Engineer: The target is an acyl carrier protein from Bacillota.

Target sequence: MEKKRIIEAIHEQVKAADFDDHGKAVLSMKDVADGQLIMDVLEELKSDTTFDFDFDLDKMELTVHNPEDDLDGFIRRHPSPQKCK

Starting binder sequence: SMVMEIADDLEQLVSRALRVGKSEMIRRMMERIFEHARSHPDLREALRMLLQRLQGYDPNDPNVRMVMRMLREFLAAN

Analyst: All structures and binding outcomes here are computed, not measured.

Engineer: What does Leu43Tyr do in the binder's third helix?

Analyst: It gives a poorer predicted binder than the starting design, which remains the current lead. Leu43 rests against target Phe74. Tyrosine keeps that contact, reaches target His78 and hydrogen-bonds to its backbone, while binder His36 loses touch with target Ser80. The bulky ring may disturb its neighbors.

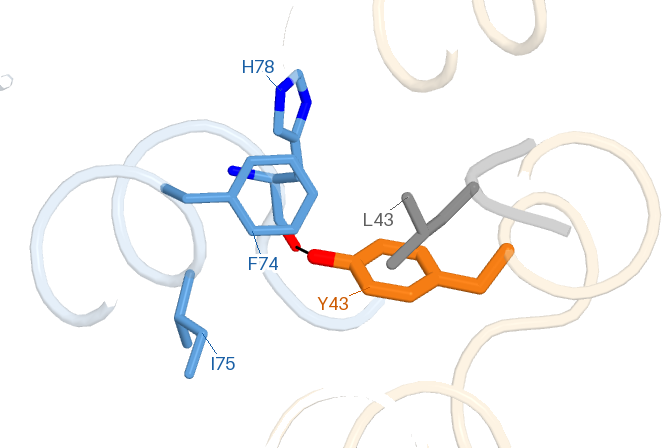
Leu43Tyr beside target Phe74, Ile75 and His78, with the old side chain gray, the new one orange and target residues blue. In every panel, a dashed line is a polar contact in that particular model; the text counts only contacts that most of the models share.

Engineer: What about Leu10Phe, in the first helix?

Analyst: Predicted binding is about the same, so the mutation isn't kept. Both side chains lie against target Phe74. Binder Met25 and Leu43 gain contacts, while binder His40 loses its hydrogen bond to the backbone of target His78. An aromatic partner for Phe74 brings no evident advantage here.

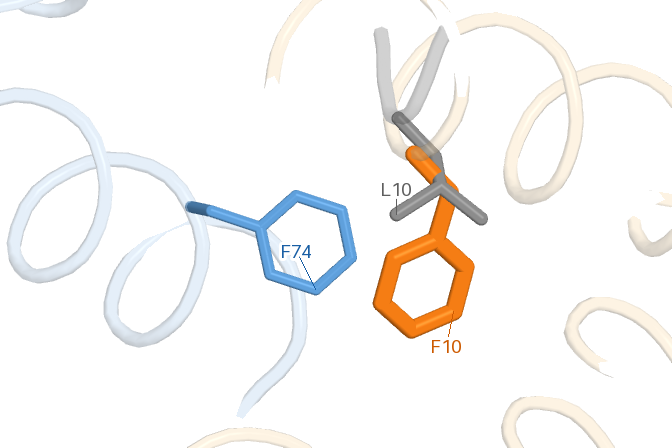
Leu10Phe with target Phe74.

Engineer: And Asp9Met, next door?

Analyst: That candidate is a poorer predicted binder. Asp9 touches target Phe74, forms a salt bridge with Arg77 and hydrogen-bonds to His78. Methionine can't replace those polar links, and the binder adopts a different pose, with Met9 against target Asp70, Leu71 and Phe74. The acid probably helps position the helix.

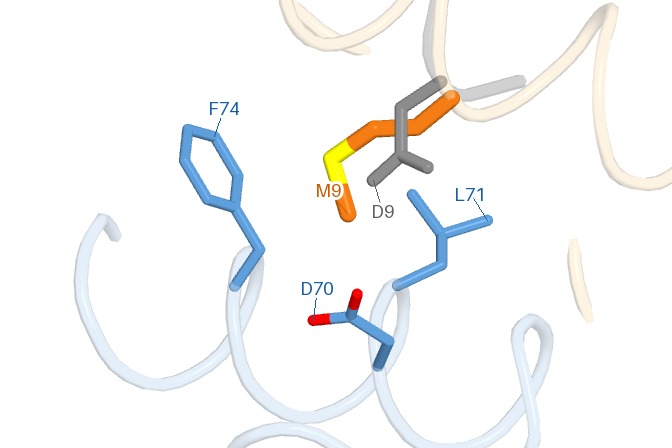
Asp9Met with target Asp70, Leu71 and Phe74, the old binder laid onto the new pose.

Engineer: Suppose Asp9Asn, Leu10Asp and His40Lys come together.

Analyst: The result is a far poorer predicted binder, with no reliable placement on the target. It removes the charge facing target Arg77, puts an acid where leucine met Phe74, and replaces a loop histidine that bonded to the backbone of target His78 and Pro79. Any of these could contribute.

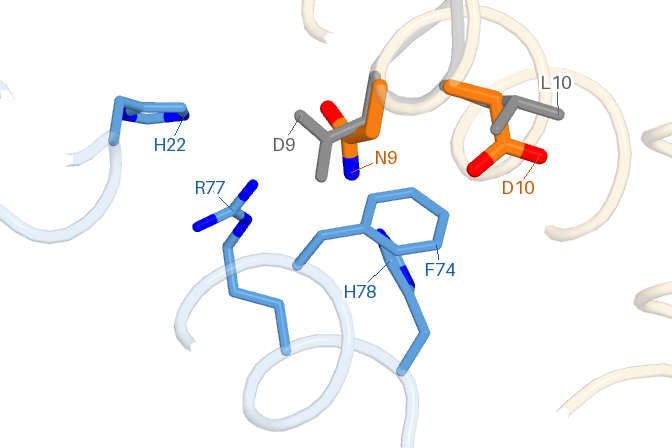
Asp9Asn and Leu10Asp laid onto the earlier pose, with target His22, Phe74, Arg77 and His78.

Engineer: How does Ile6Ala fare in the first helix?

Analyst: It is a comparable predicted binder, and the current lead stays. Ile6 leans on target His78, whereas alanine only grazes His78 and Phe74. Binder Arg32 also gains a salt bridge with target Glu68. The isoleucine's bulk seems dispensable.

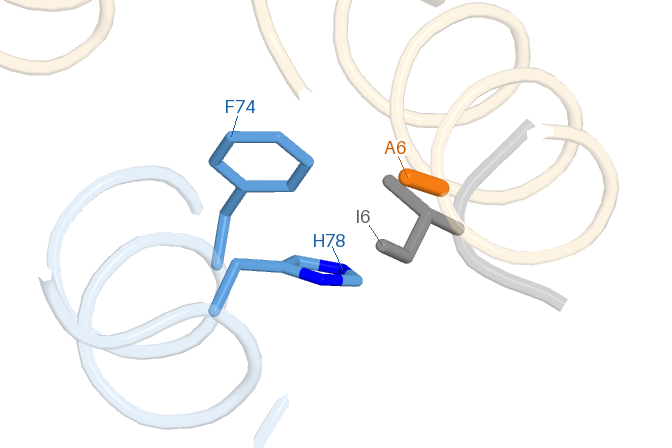
Ile6Ala with target Phe74 and His78.

Engineer: What happens with Leu13Asn, Arg32Ile and Pro41Phe, one in each helix?

Analyst: Together they make a poorer predicted binder. Leu13 covers target Asp70, Leu71 and Phe74. Asparagine hydrogen-bonds to Asp70 and the Pro67 backbone but lets go of Phe74. Ile32 keeps target Leu71 without the salt bridge to Asp72, and Phe41 finds no lasting contact where proline brushed target Pro81. Lost hydrophobic cover at position 13 is a plausible cause, though it isn't isolated.

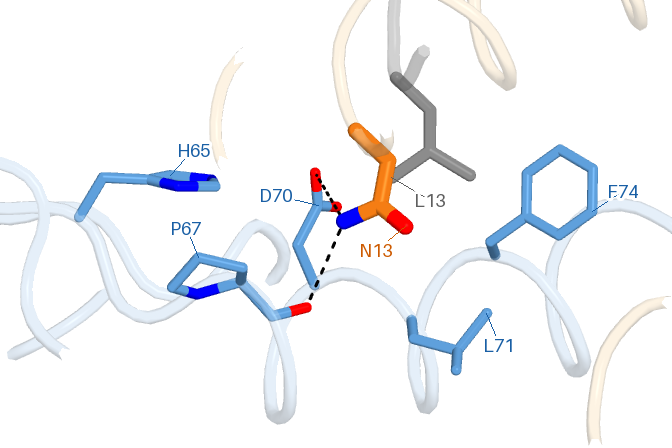
Leu13Asn with target His65, Pro67, Asp70, Leu71 and Phe74.

Engineer: Does Leu10Met change anything?

Analyst: It is neither a better nor a poorer predicted binder, and isn't carried forward. Methionine meets target Phe74 as leucine does, and binder Ile6 now touches that ring too. Position 10 appears to accept hydrophobic side chains of several shapes.

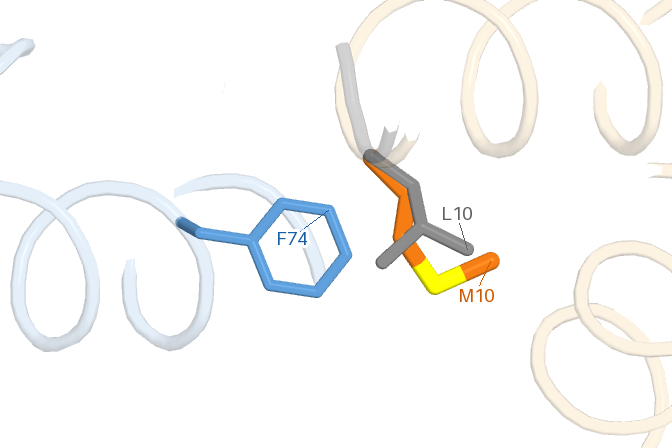
Leu10Met with target Phe74.

Engineer: How about Leu13Met, Arg16Gln and Leu43Phe?

Analyst: This is a much poorer predicted binder. Met13 retains the leucine's partners. In the first helix, Gln16 gives up arginine's contact with target His65 and salt bridge to Asp70, hydrogen-bonding to target Lys24 instead. Phe43 adds target His78 to Phe74, while binder His40 loses its bond to the His78 backbone. The missing salt bridge and the ring at 43 are both suspects.

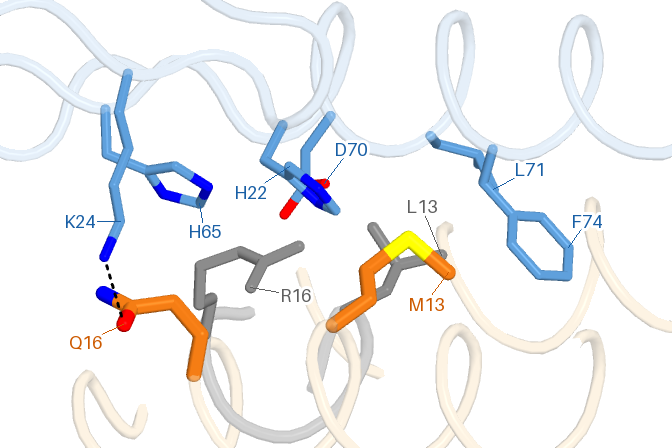
Leu13Met and Arg16Gln with target His22, Lys24, His65, Asp70, Leu71 and Phe74.

Engineer: What comes of Asp9Asn, His36Ser and Leu43Pro?

Analyst: A far poorer predicted binder, whose pose is too uncertain to read. In the current lead, second-helix His36 touches target Ile75, Pro79 and Ser80 and hydrogen-bonds to the His78 backbone. Serine is probably too short for that. Proline can also disrupt the third helix, and position 9 loses its charge, so the causes can't be separated.

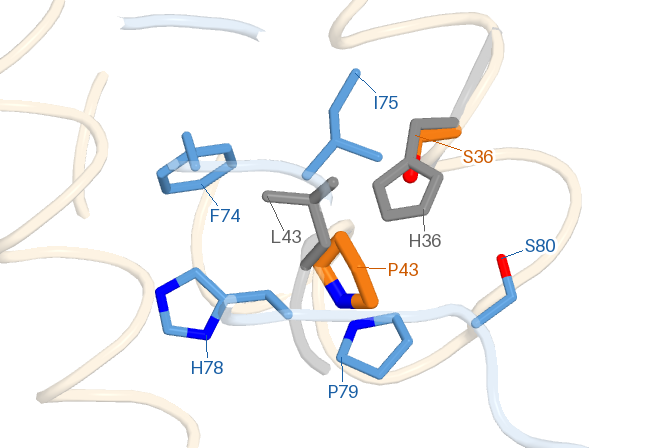
His36Ser and Leu43Pro laid onto the earlier pose, with target Phe74, Ile75, His78, Pro79 and Ser80.

Engineer: And Leu43Met alone?

Analyst: As a predicted binder it is level with the current lead, which stays. Methionine keeps target Phe74 and extends to His78, and binder Arg32 picks up target Glu68. A flexible chain may fit this space more easily than tyrosine's ring, but reaching His78 earns nothing obvious.

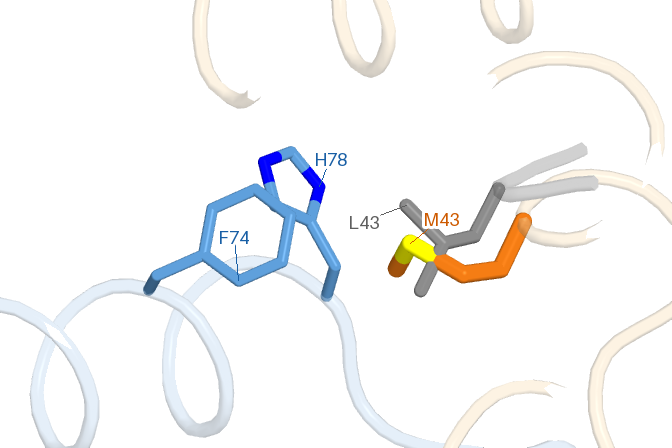
Leu43Met with target Phe74 and His78.

Engineer: What does Ile26Thr do in the second helix?

Analyst: It leaves predicted binding essentially unchanged and isn't retained. Neither residue stays in contact with the target. The salt bridge between binder Arg32 and target Glu68 appears again, still without a clear benefit.

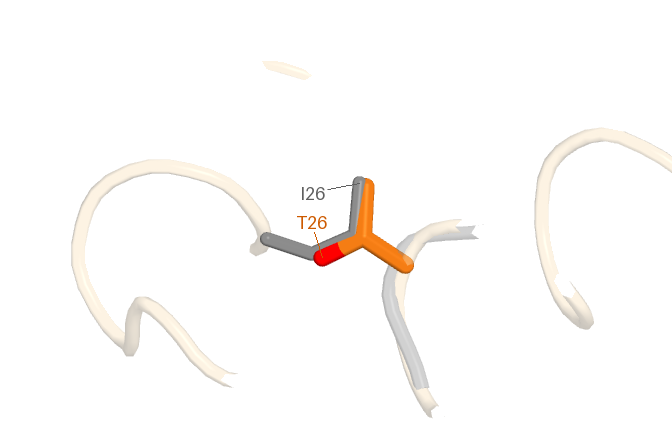
Ile26Thr, with no target residue near enough to draw.

Engineer: Further along that helix, what about Arg32Asn?

Analyst: It is a similar predicted binder, so arginine stays. Asparagine still touches target Leu71 but gives up the salt bridge with Asp72. That charge pair seems to contribute little, perhaps because water competes for it.

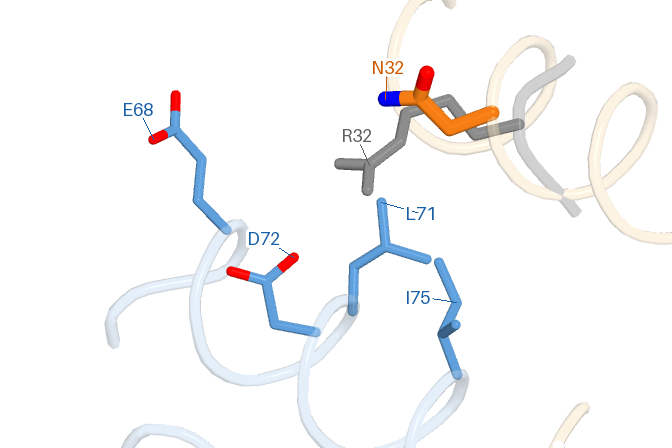
Arg32Asn with target Glu68, Leu71, Asp72 and Ile75.

Engineer: And Arg32Trp?

Analyst: Tryptophan makes a poorer predicted binder. It too keeps target Leu71 and loses Asp72, so the listed contacts don't explain why it differs from asparagine. A large, rigid ring may sit badly near the target's acidic residues.

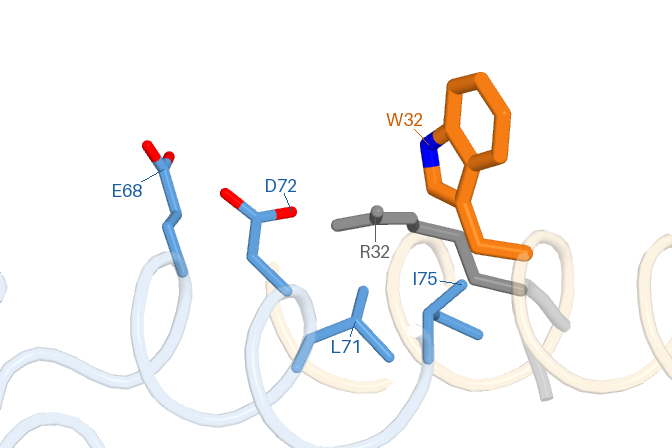
Arg32Trp with target Glu68, Leu71, Asp72 and Ile75.

Engineer: What if Asp9Tyr, Arg16Ser and Pro41Tyr are combined?

Analyst: That candidate is a much poorer predicted binder, and no dependable pose emerges. The first helix loses the charges that paired with target Arg77 and Asp70, and a large ring replaces the proline near target Pro81. Losing both salt bridges may unseat the helix, but no mutation can be singled out.

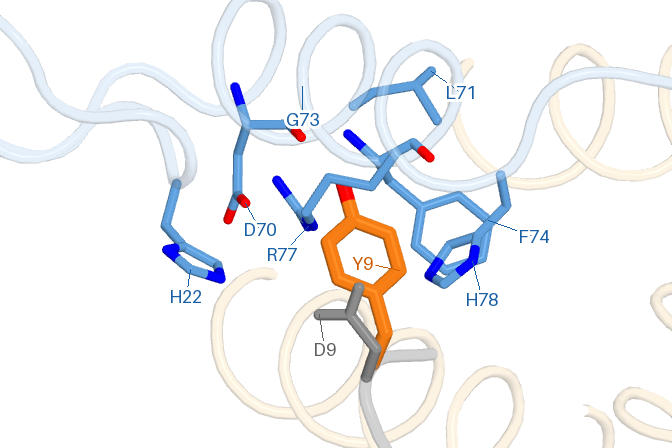
Asp9Tyr laid onto the earlier pose, with target His22, Asp70, Leu71, Gly73, Phe74, Arg77 and His78.

Engineer: How do Leu13Tyr, Arg32Phe and His36Leu fare?

Analyst: They yield a far poorer predicted binder that can't be placed with confidence. Rings replace two residues that touched target Leu71, which could crowd the interface. Leucine also lacks the side-chain hydrogen bonding that histidine offers the backbone of target His78. The share of each is unknown.

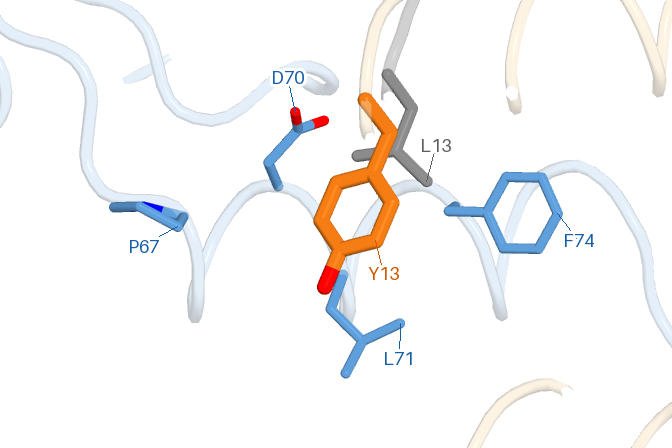
Leu13Tyr with target Pro67, Asp70, Leu71 and Phe74.

Engineer: What about Asp9Thr, His36Leu and Pro41Phe?

Analyst: This too is a much poorer predicted binder. Thr9 keeps only target Phe74. Leu36 touches target His78 but loses the hydrogen bond and the contacts with Ile75, Pro79 and Ser80. Phe41 has no stable partner, and binder His40 slips from target Pro79 and Pro81. The grip on this target loop appears to loosen, though the mutations aren't separable.

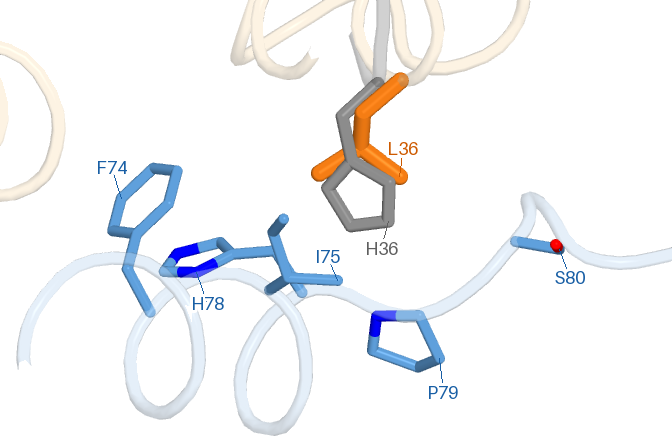
His36Leu with target Phe74, Ile75, His78, Pro79 and Ser80.

Engineer: What does Asp9Glu do?

Analyst: It gives a better predicted binder and becomes the current lead. Glutamate preserves the contact with target Phe74, the salt bridge to Arg77 and the hydrogen bond to His78, and now also rests against His78. Elsewhere, binder Met25 reaches target Thr50, binder Arg28 pairs with target Glu68, and binder Met29 meets target Pro67. The extra methylene may let the binder settle better while keeping the charge.

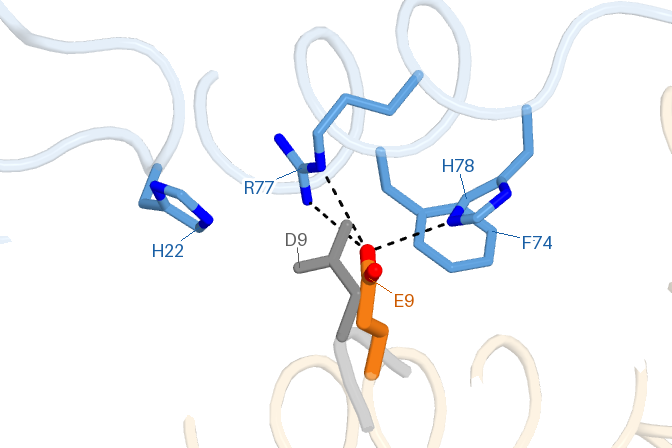
Asp9Glu with target His22, Phe74, Arg77 and His78.

Engineer: With Glu9 in place, what about Met25Asn in the second helix?

Analyst: It is a poorer predicted binder than the current lead, so methionine stays. Met25 lies across target Thr50, Pro67 and Glu68. The shorter, polar asparagine holds none of them, and binder Met29 also loses Pro67. This patch seems to need a side chain with nonpolar reach.

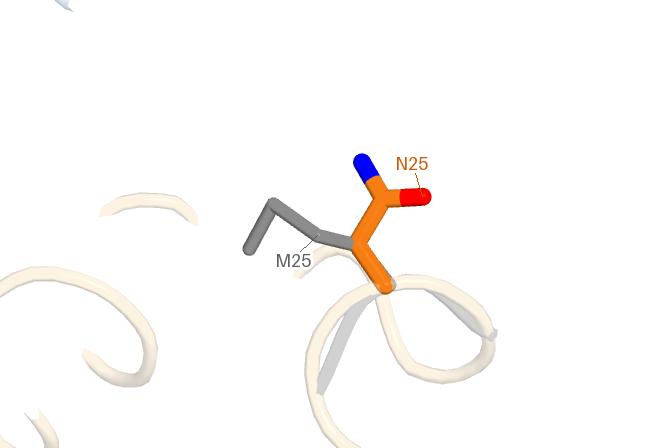
Met25Asn with the old binder laid onto the new pose and no target residue near enough to draw.

Engineer: And Met29Phe, Ile33Leu and His40Thr on the current lead?

Analyst: The combination is a better predicted binder and takes over as the current lead. In the second helix, Phe29 keeps target Pro67 and Leu71 but drops Glu68, while Leu33 adds target Phe74 to Leu71. Thr40 merely skims target residues 78 to 81, giving up histidine's hydrogen bonds. Binder Val20 loses target Asp52, and binder Arg28 loses target Glu68. Improved hydrophobic fit may outweigh those losses, but no single mutation can be credited.

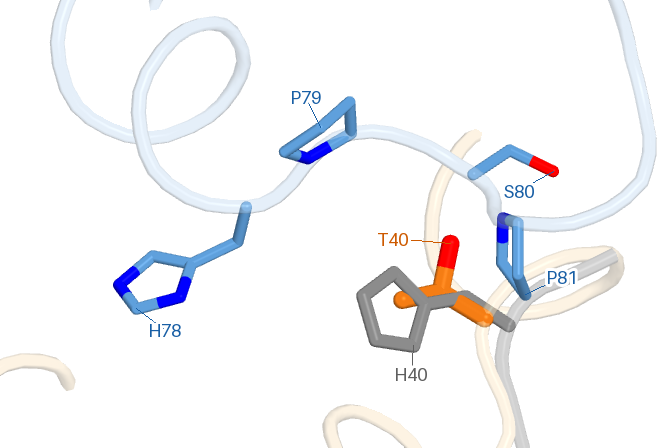
His40Thr with target His78, Pro79, Ser80 and Pro81.

Engineer: Which design comes out best overall?

Analyst: That one, carrying Asp9Glu, Met29Phe, Ile33Leu and His40Thr. It is a better predicted binder than the starting design, with a confidently modelled interface.

Final binder sequence: SMVMEIADELEQLVSRALRVGKSEMIRRFMERLFEHARSTPDLREALRMLLQRLQGYDPNDPNVRMVMRMLREFLAAN

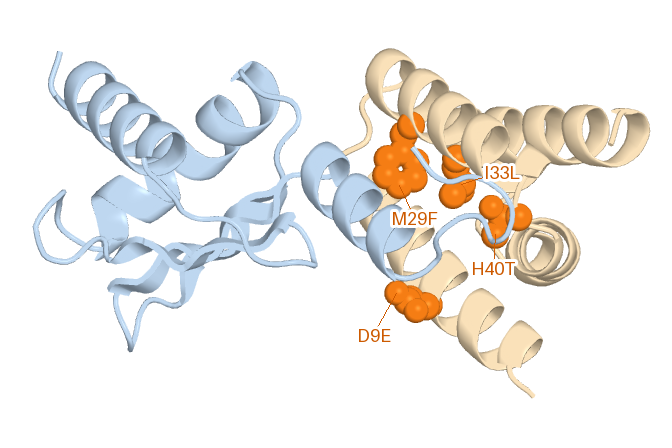
The final complex, with the target pale blue, the binder pale orange and side chains that differ from the start as orange spheres.

Engineer: What does this target want from a binder?

Analyst: The predictions favor hydrophobic cover over target Pro67, Leu71 and Phe74, supplied by binder Leu10, Leu13, Met25, Phe29, Leu33 and Leu43. Position 10 tolerates phenylalanine or methionine, and position 43 tolerates methionine.

Around that patch, they favor an acid at binder position 9, preferably glutamate, facing target Arg77 and His78. Binder Arg16, paired with target Asp70, and binder His36, bonded to the His78 backbone, also look worth keeping, although both are replaced only alongside other mutations. Binder positions 6 and 26 seem permissive, and neither the charge at 32 nor the histidine at 40 appears essential.

The predictions argue against removing the acid at 9, putting a short polar residue at 25, or placing tryptophan at 32 or tyrosine at 43. Aromatic bulk at 13 or 41 and proline at 43 warrant caution, but that evidence comes only from combined mutations.